# Antibody mutations against a DUF2188 protein

The target is a DUF2188 domain-containing protein from Hyphomicrobiales, or possibly one domain of it.

Target sequence: MTKFDYTIEAGLFPGKKSLRSQGVRYKRFETAAEAVRFAIEEMPSSQLRGSVMEVDEARFDDKQIRVLYDSCDFPLSRR

Starting antibody Fv, numbered sequentially along each chain: VH: EVQLVESGGGLVQPGGSLRLSCAASGFTLSDYLIHWVRQAPGKGLEWVASIYTPVDYTYYADSVKGRFTISADTSKNTAYLQMNSLRAEDTAVYYCARDRLKRGEPAMDYWGQGTLVTVSS VL: DIQMTQSPSSLSASVGDRVTITCRASQSIYKFLAWYQQKPGKAPKLLIYSATSLESGVPSRFSGSRSGTDFTLTISSLQPEDFATYYCQQNLELPYTFGQGTKVEIK

A model of the two together, with the target as the first chain:
């Protein structure tokens, strides 16, 4: 069982709103902790649904991102 | 050997259409973010569109949104740019490039040689 | 959108000179900046990624530095093969944006 590394670089593919909309913008973060916090605290819920965070070769959907945010191991201040 | 080869450029009238291809070899296209970047004669570089097939992600520059469509055929290891309603300002050399998504190294590390699109009466 | 302002637009220098090219981001982009070299009729070639990291196979006379939103590409001793146009590019977020380029001419 590998502990999640919140300190490595992450990319975030925000979710789509509709079939006709282009995807919302991809963004990089210096740390996965920052990507997780951004996704939960700053993204509108319409963009969070269907989002994928990519950390190295691993992908995390919006439900998994919320688990990482709610974890007692989450290293950043929450609002 | 990593290689990207663009094709499909040519001369076309305003309002016309072209489809560009970017054939990838030496790597699996679906492992990377793939970009189209263009350069008008004597001008700088302009990002046009991106695709990341594993998560069905596409994104477009405002200047081409609604007219251009990026796609890929992973079985052929090839990306495409469908260009409709072409305008004179779309005249450029079109490059495809792969983007490393790996930790600590993001950049467009390999580019094709480009294919020229000329939109003229 | 993030704007990248590059200067100068052109310069002339002699072989052996130290050359510096600067790029300013319109907002914080952290380290997410790359530098490219483009020779006439050729595709761009990656020189520097993550603001300061030298790409494999690129001569050590090239280096990158960052101070806040200001980024610098330095060629410590200009060589004849360095005649080219240089571009910075932010890759923090799409749409990716490039500086307008700096043409380096050898005297």
């Amino acid at each position: 069982m590998t502990k999640f590394d919140y300190t490595i670089e992450a990319g975030l593919f925000p979710g789509k709103k509709s079939l006709r909309s282009q995807g919302v913008r991809y963004k990089r973060f210096e740390t996965a902790a920052e990507a997780v916090r951004f996704a939960i605290e700053e993204m509108p819920s319409s963009q969070l649904r269907g989002s994928v965070m990519e950390v190295d070769e691993a992908r995390f959907d919006d439900k998994q991102i919320r688990v990482l945010y709610d974890s007692c191991d989450f290293p950043l201040s929450r609002r | 050997e990593v290689q990207l080869v663009e094709s499909g450029g040519g001369l076309v009238q305003p309002g016309g259409s072209l489809r560009l291809s970017c054939a990838a070899s030496g790597f699996t296209l679906s492992d990377y973010l793939i970009h189209w970047v263009r350069q008008a004669p004597g001008k700088g570089l302009e990002w046009v569109a991106s695709i990341y097939t594993p998560v069905d992600y596409t994104y477009y520059a405002d200047s081409v949104k609604g007219r251009f469509t990026i796609s890929a055929d992973t079985s052929k290891n090839t990306a495409y740019l469908q260009m409709n309603s072409l305008r004179a300002e779309d005249t450029a050399v079109y490059y495809c490039a792969r983007d490393r998504l790996k930790r600590g190294e993001p950049a467009m590390d390999y580019w094709g040689q480009g294919t020229l699109v000329t939109v003229s009466s | 959108d993030i704007q990248m302002t590059q200067s100068p637009s052109s310069l002339s220098a002699s072989v052996g000179d130290r050359v510096t090219i600067t790029c300013r981001a319109s907002q914080s982009i952290y380290k997410f900046l790359a530098w490219y070299q483009q020779k006439p009729g050729k595709a761009p070639k990656l020189l520097i990624y993550s603001a300061t990291s030298l790409e494999s196979g690129v001569p050590s006379r090239f280096s990158g530095s960052r101070s806040g939103t200001d980024f610098t590409l330095t060629i410590s001793s200009l060589q004849p093969e360095d005649f080219a146009t240089y571009y910075c590019q932010q890759n923090l977020e799409l749409p990716y944006t490039f500086g307008q380029g700096t043409k380096v001419e050898i005297k």

Every structure and outcome here comes from a computational prediction, and none has been confirmed by experiment.

## Light-chain L92Y

Light-chain Leu92, in CDR-L3, makes a backbone-to-backbone hydrogen bond with target Arg28. Would L92Y be a step backward for this binder?

No, the prediction is more like standing still. Tyr92 keeps the bond and adds packing against target Lys27 and Arg28, but that extra contact seems to count for little. Leucine stays.

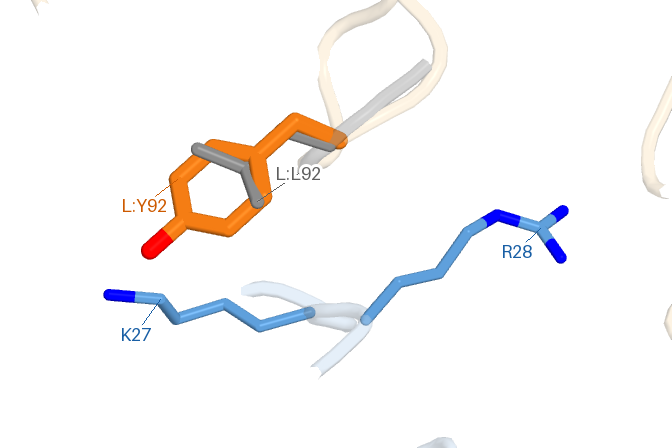
Light-chain L92Y beside target Lys27 and Arg28, with the old side chain gray, the new one orange and target residues blue. In every panel, a dashed line is a polar contact in that particular model; the discussion ignores those that don't recur across predictions.

## Heavy-chain D56L

Heavy-chain Asp56, in CDR-H2, forms a salt bridge and a backbone hydrogen bond with target Lys16. Is the antibody predicted to be a worse binder after D56L than the best design so far?

Yes, it is predicted to bind worse, so aspartate stays. Leu56 makes no lasting contact with the target. An uncharged side chain cannot pair with lysine, and new contacts elsewhere apparently do not cover the loss.

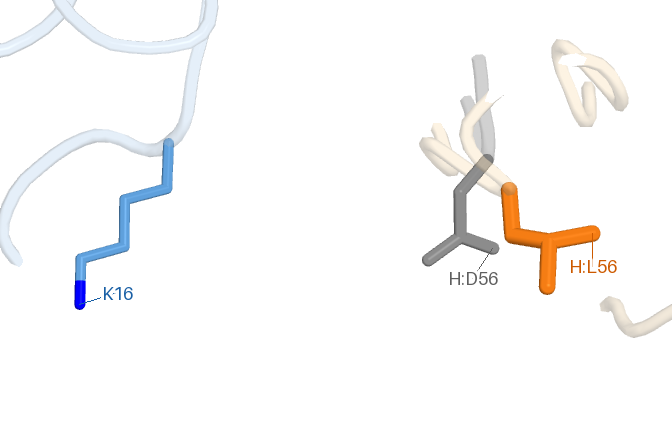
Heavy-chain D56L near target Lys16.

## Heavy-chain T58Y + light-chain L94D

Heavy-chain Thr58, in CDR-H2, has no stable target contact. Light-chain Leu94, in CDR-L3, packs against target Tyr26 and makes backbone hydrogen bonds with it and Arg25. Does T58Y + L94D help or harm predicted binding?

It harms predicted binding, and neither mutation is kept. Tyr58 also finds no partner, while Asp94 holds the hydrogen bonds but no longer packs against Tyr26. Losing that hydrophobic contact is a plausible cause, though the two effects cannot be separated.

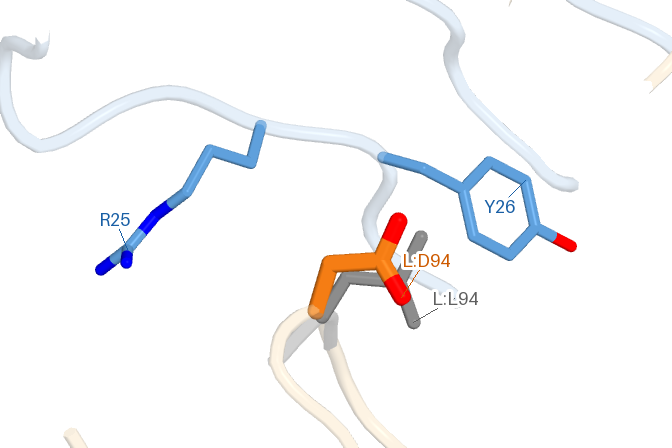
Light-chain L94D with target Arg25 and Tyr26.

## Heavy-chain Y52Q

Heavy-chain Tyr52, in CDR-H2, lies against target Phe13 and Glu54 and hydrogen-bonds to Glu54 and Arg59. For binding, is Y52Q one to keep or toss?

Toss it, as predicted binding worsens sharply. Gln52 retains only the contact with Phe13. Tyrosine offers a broad ring and a hydroxyl at its far end, and the shorter, flexible glutamine probably cannot serve both the aromatic neighbor and the charged ones.

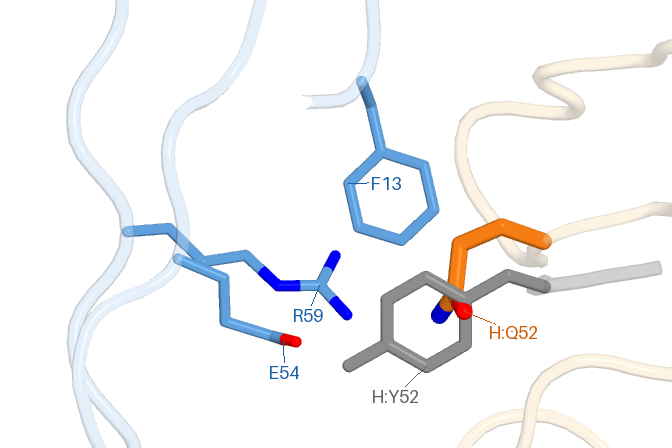
Heavy-chain Y52Q among target Phe13, Glu54 and Arg59.

## Light-chain F32V

Light-chain Phe32, in CDR-L1, rests against target Glu9, Arg28, Phe29 and Glu30. Would one expect the F32V mutant to bind less well than the best design so far?

Yes, it is expected to bind more weakly, and phenylalanine stays. Val32 only grazes Arg28. Valine is hydrophobic too, but it is likely too short to span the surface that the ring covers.

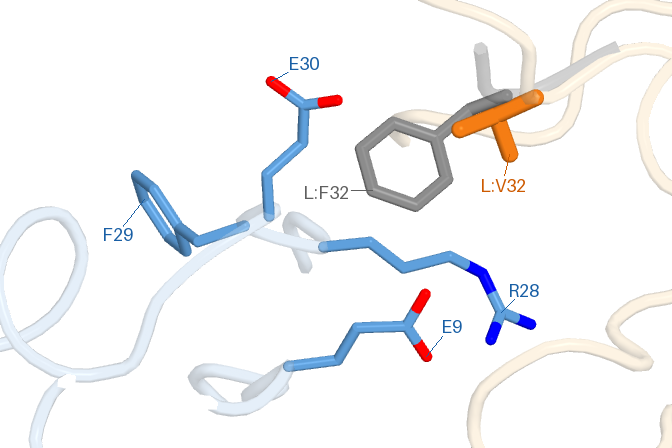
Light-chain F32V facing target Glu9, Arg28, Phe29 and Glu30.

## Heavy-chain Y57W + light-chain E93D

Heavy-chain Tyr57, in CDR-H2, contacts target Phe13 and Tyr26 and hydrogen-bonds to the Tyr26 backbone. Light-chain Glu93, in CDR-L3, forms salt bridges with target Arg25 and Lys27. Would Y57W + E93D set this binder back?

Yes, predicted binding is far worse, and both mutations are dropped. The complex cannot be modelled with confidence, so its contacts offer no explanation. Tryptophan is bulkier and lacks the hydroxyl, and aspartate has less reach, so either or both could be responsible.

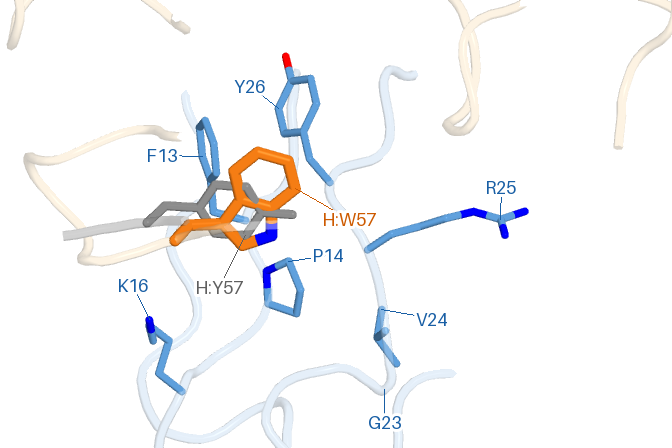
Heavy-chain Y57W with target Phe13, Lys16, Arg25, Tyr26 and their neighbors.

## Light-chain L92S

Light-chain Leu92 holds target Arg28 through a hydrogen bond between their backbones. Is the antibody expected to bind worse after L92S than the best design so far?

No, it is predicted to bind about the same, and leucine remains. Ser92 makes the same bond. With leucine, tyrosine and serine performing alike, this position appears to work through its main chain.

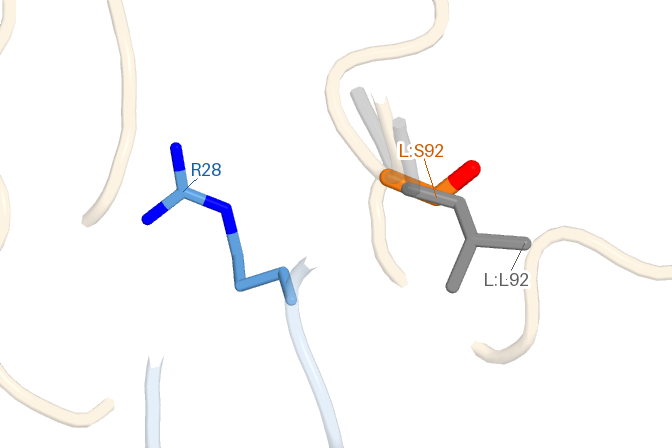
Light-chain L92S next to target Arg28.

## Heavy-chain V55A

Heavy-chain Val55, in CDR-H2, sits against target Phe13 and Val52. Put plainly, does V55A help or harm modelled binding?

Neither, really, according to the prediction, so valine is retained. Ala55 still touches both residues, and heavy-chain Leu33 gains a contact with Phe13. A single methyl group seems enough at this spot on the hydrophobic patch.

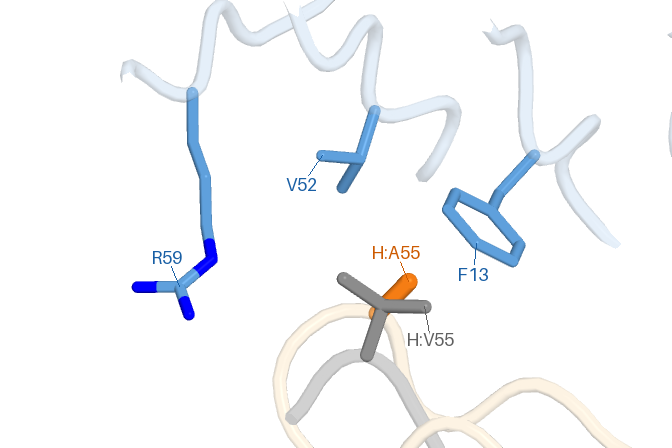
Heavy-chain V55A near target Phe13, Val52 and Arg59.

## Heavy-chain Y52T + P106L

Heavy-chain Tyr52 links target Phe13, Glu54 and Arg59, while heavy-chain Pro106, in CDR-H3, lies against target Arg28. Should Y52T + P106L be kept or tossed?

Tossed, because predicted binding falls steeply. No reliable arrangement of the complex emerges, so there are no new contacts to read. Y52Q makes the missing tyrosine a reasonable suspect, but this mutant cannot show what Leu106 would do alone.

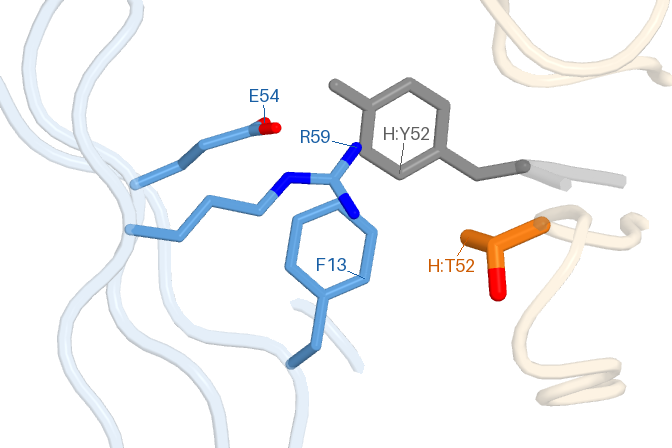
Heavy-chain Y52T with target Phe13, Glu54 and Arg59.

## Heavy-chain P106F

Heavy-chain Pro106 touches the target only at Arg28. Is the P106F mutant predicted to bind less well than the best design so far?

No, it is expected to bind better, and this mutant becomes the best design so far. Phe106 packs against both Arg28 and target Glu9, and nearby heavy-chain Leu101 now reaches target Glu54. The larger ring probably fills space that proline leaves open, and aromatic faces are good partners for arginine's flat, positive end.

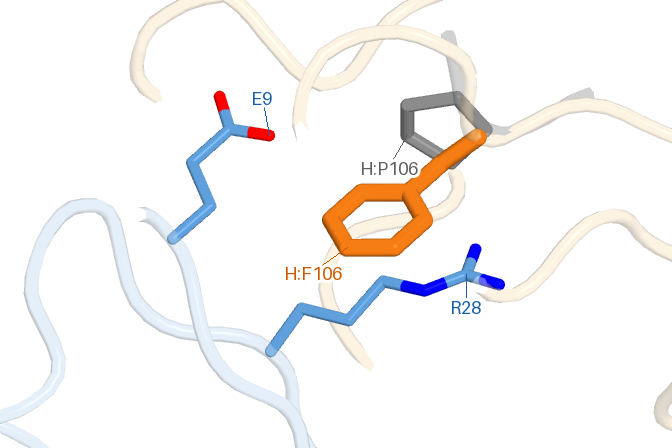
Heavy-chain P106F beside target Glu9 and Arg28.

## Heavy-chain K102R

Heavy-chain Lys102, in CDR-H3, just brushes target Asp56. Would K102R be a step backward?

No, it is a predicted step forward, and it joins P106F in the best design so far. Arg102 packs against target Glu57 and forms a salt bridge with it. Arginine's longer reach and wider charged group may suit this acidic loop, even though heavy-chain Arg103 and Gly104 give up some contacts.

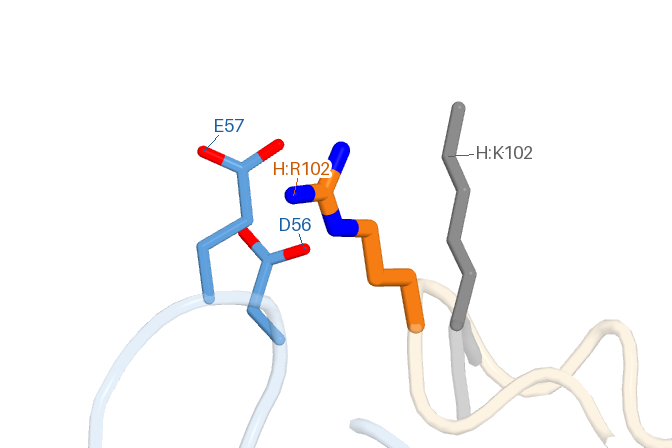
Heavy-chain K102R near target Asp56 and Glu57.

## Light-chain L94F

Light-chain Leu94 packs against target Tyr26, and their backbones share a hydrogen bond. Is the antibody expected to be a poorer binder after L94F than the best design so far?

Yes, it is predicted to be much poorer, so leucine stays. Phe94 touches target Arg25 as well as Tyr26, but the backbone bond is gone. The bulky ring may push the two main chains apart, at a cost that added packing does not repay.

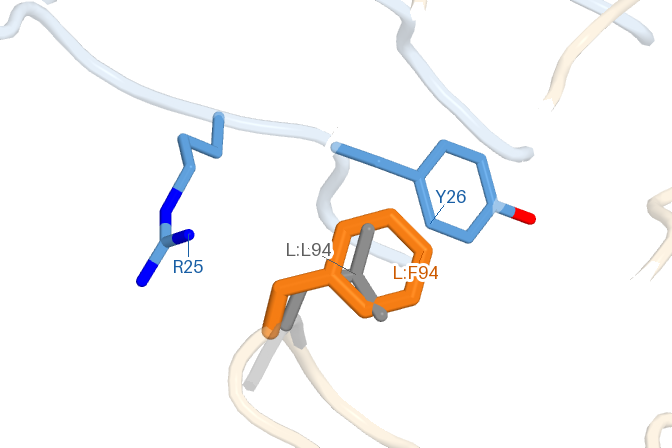
Light-chain L94F against target Arg25 and Tyr26.

## Heavy-chain S30E

In the best design so far, heavy-chain Ser30, in CDR-H1, makes a backbone hydrogen bond with target Arg59. Does S30E help computed binding or harm it?

It does neither in the prediction, and serine is kept. Glu30 preserves the bond but forms no salt bridge with Arg59. Placing an opposite charge nearby evidently achieves little unless the side chains meet.

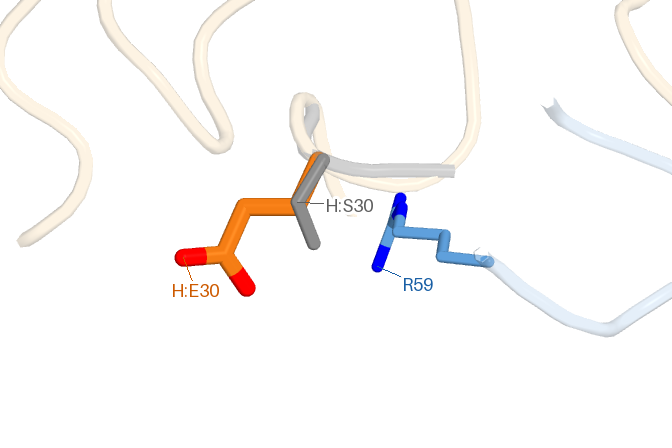
Heavy-chain S30E beside target Arg59.

## Heavy-chain D99E

Heavy-chain Asp99, in CDR-H3, forms a salt bridge with target Arg28. As far as binding goes, is D99E one to keep or toss?

Toss it, since predicted binding is far worse. Glu99 still makes the salt bridge, so the local contact does not explain the drop. Elsewhere, heavy-chain Tyr52 stops packing against target Val52 and Glu54, and heavy-chain Ser30 loses its bond to target Arg59. The extra methylene may shift how the whole antibody sits.

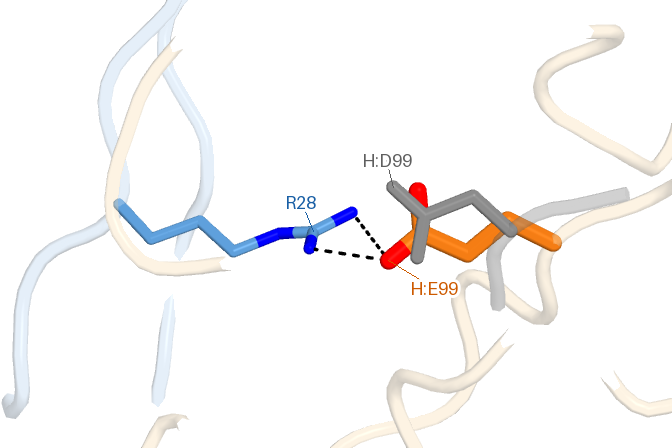
Heavy-chain D99E with target Arg28.

## Heavy-chain F106E

Heavy-chain Phe106 lies against target Glu9 and Arg28. Would one expect the F106E mutant to bind less well than the best design so far?

Yes, it is expected to bind much more weakly, and phenylalanine remains. Glu106 gains a salt bridge with Arg28 and a hydrogen bond to target Tyr26, but it also brings a negative charge close to Glu9. That repulsion and the missing ring probably outweigh the new bonds.

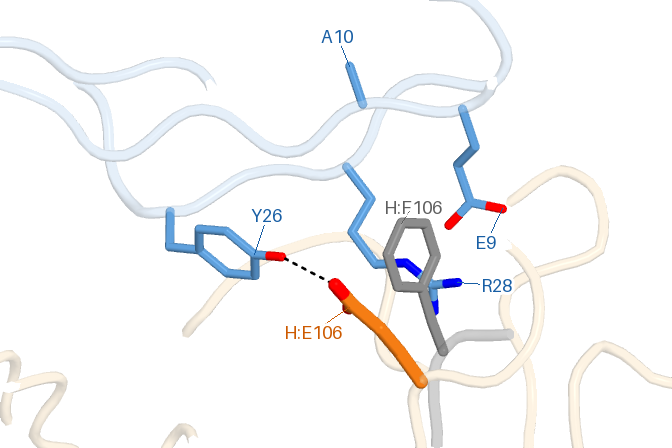
Heavy-chain F106E among target Glu9, Ala10, Tyr26 and Arg28.

## Light-chain Y30K + L94I

Light-chain Tyr30, in CDR-L1, rests on target Glu30, and light-chain Leu94 has its packing and backbone bond with target Tyr26. Would Y30K + L94I move this binder backward?

No, the model has it moving forward, and both mutations enter the best design so far. Lys30 still touches Glu30 and adds a salt bridge to Glu34 on a target helix. Ile94 extends its packing to target Arg25 and, unlike Phe94, preserves the backbone bond. Either change could account for the gain, and neither is tested alone.

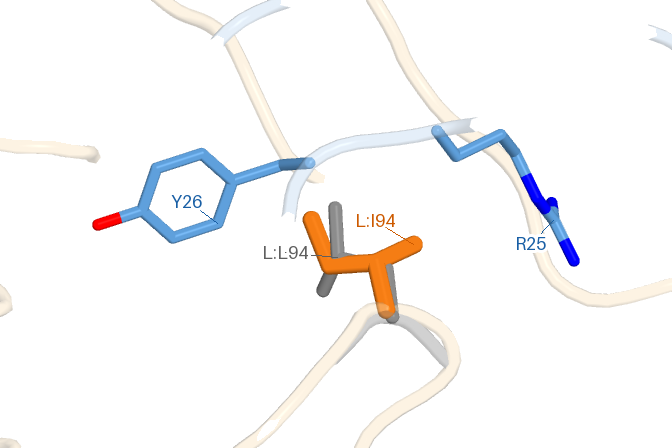
Light-chain L94I with target Arg25 and Tyr26.

## Light-chain F32L

Light-chain Phe32 now covers target Arg28, Phe29 and Glu30. Is the antibody modelled as a worse binder after F32L than the best design so far?

Yes, it is predicted to bind worse, so the mutation is discarded. Leu32 contacts only Arg28, and light-chain Lys31 loses its salt bridge with target Glu9. Taken with F32V, this suggests that the site needs the breadth of a flat ring as well as hydrophobicity.

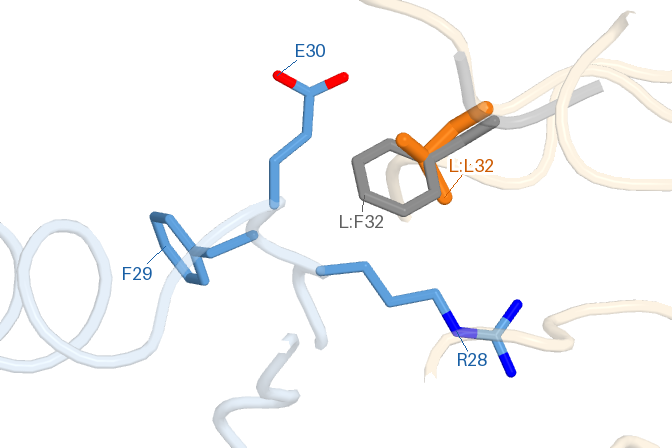
Light-chain F32L facing target Arg28, Phe29 and Glu30.

## Heavy-chain G104F

Heavy-chain Gly104, in CDR-H3, makes only a glancing contact with target Glu9. Is G104F expected to help or harm binding?

It harms predicted binding, and glycine stays. Phe104 packs against Glu9 and makes a backbone hydrogen bond with it, but light-chain Lys30 loses its salt bridge to target Glu34, and other packing slips. The loop may need glycine's small size or flexibility to leave the rest of the interface undisturbed.

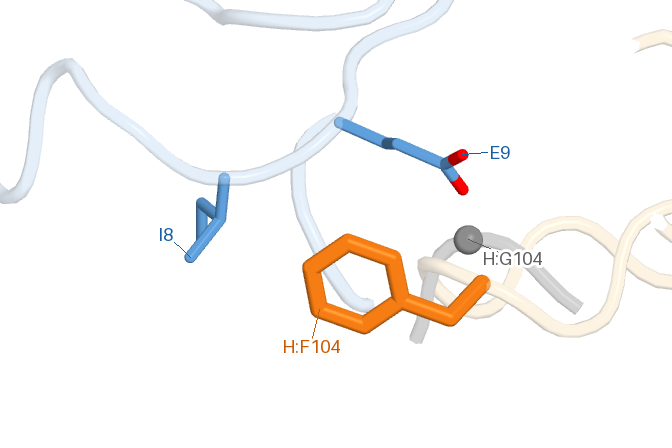
Heavy-chain G104F near target Ile8 and Glu9.

## The final design

The best design overall carries heavy-chain K102R + P106F and light-chain Y30K + L94I. It is predicted to bind far better than the starting antibody, and its interface is modelled with confidence.

Final sequence: VH: EVQLVESGGGLVQPGGSLRLSCAASGFTLSDYLIHWVRQAPGKGLEWVASIYTPVDYTYYADSVKGRFTISADTSKNTAYLQMNSLRAEDTAVYYCARDRLRRGEFAMDYWGQGTLVTVSS VL: DIQMTQSPSSLSASVGDRVTITCRASQSIKKFLAWYQQKPGKAPKLLIYSATSLESGVPSRFSGSRSGTDFTLTISSLQPEDFATYYCQQNLEIPYTFGQGTKVEIK

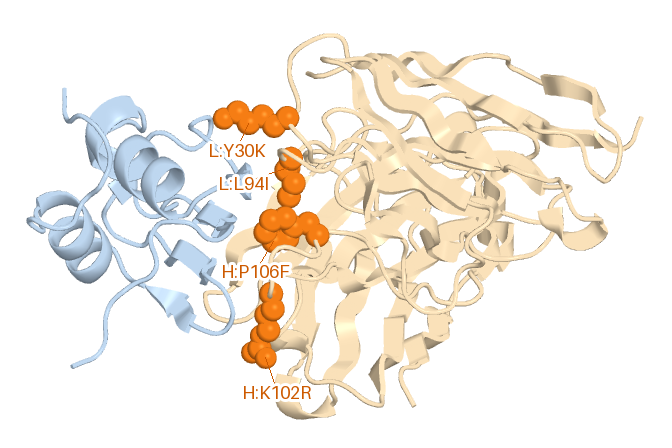
The whole final complex, with the target pale blue, the antibody pale orange and the side chains that differ from the start as orange spheres.

## What this target wants from a binder

The predictions favor a close fit around target Arg28. Heavy-chain Asp99 supplies a short acidic partner, heavy-chain Phe106 and light-chain Phe32 supply aromatic rings, and light-chain Asn91, Leu92 and Tyr96 add hydrogen bonds. At target Tyr26, they favor a medium-sized aliphatic residue at light-chain position 94 that leaves the backbone bond intact.

The other anchor is heavy-chain Tyr52, whose ring and hydroxyl engage target Phe13, Val52, Glu54 and Arg59. Around the edges, the models favor arginine at heavy-chain position 102, by target Asp56 and Glu57, and possibly lysine at light-chain position 30, by target Glu34. Aspartate is preferred to leucine at heavy-chain position 56, although its salt bridge with target Lys16 is absent from the final model. Heavy-chain positions 30 and 55 and light-chain position 92 tolerate the substitutions tried.

The predictions argue against replacing the rings at heavy-chain position 52 or light-chain position 32, lengthening heavy-chain Asp99, placing an acid beside target Glu9, or putting phenylalanine at light-chain position 94 or heavy-chain position 104. Heavy-chain Tyr57 and light-chain Glu93 are also safer left in place, though they are only tested together.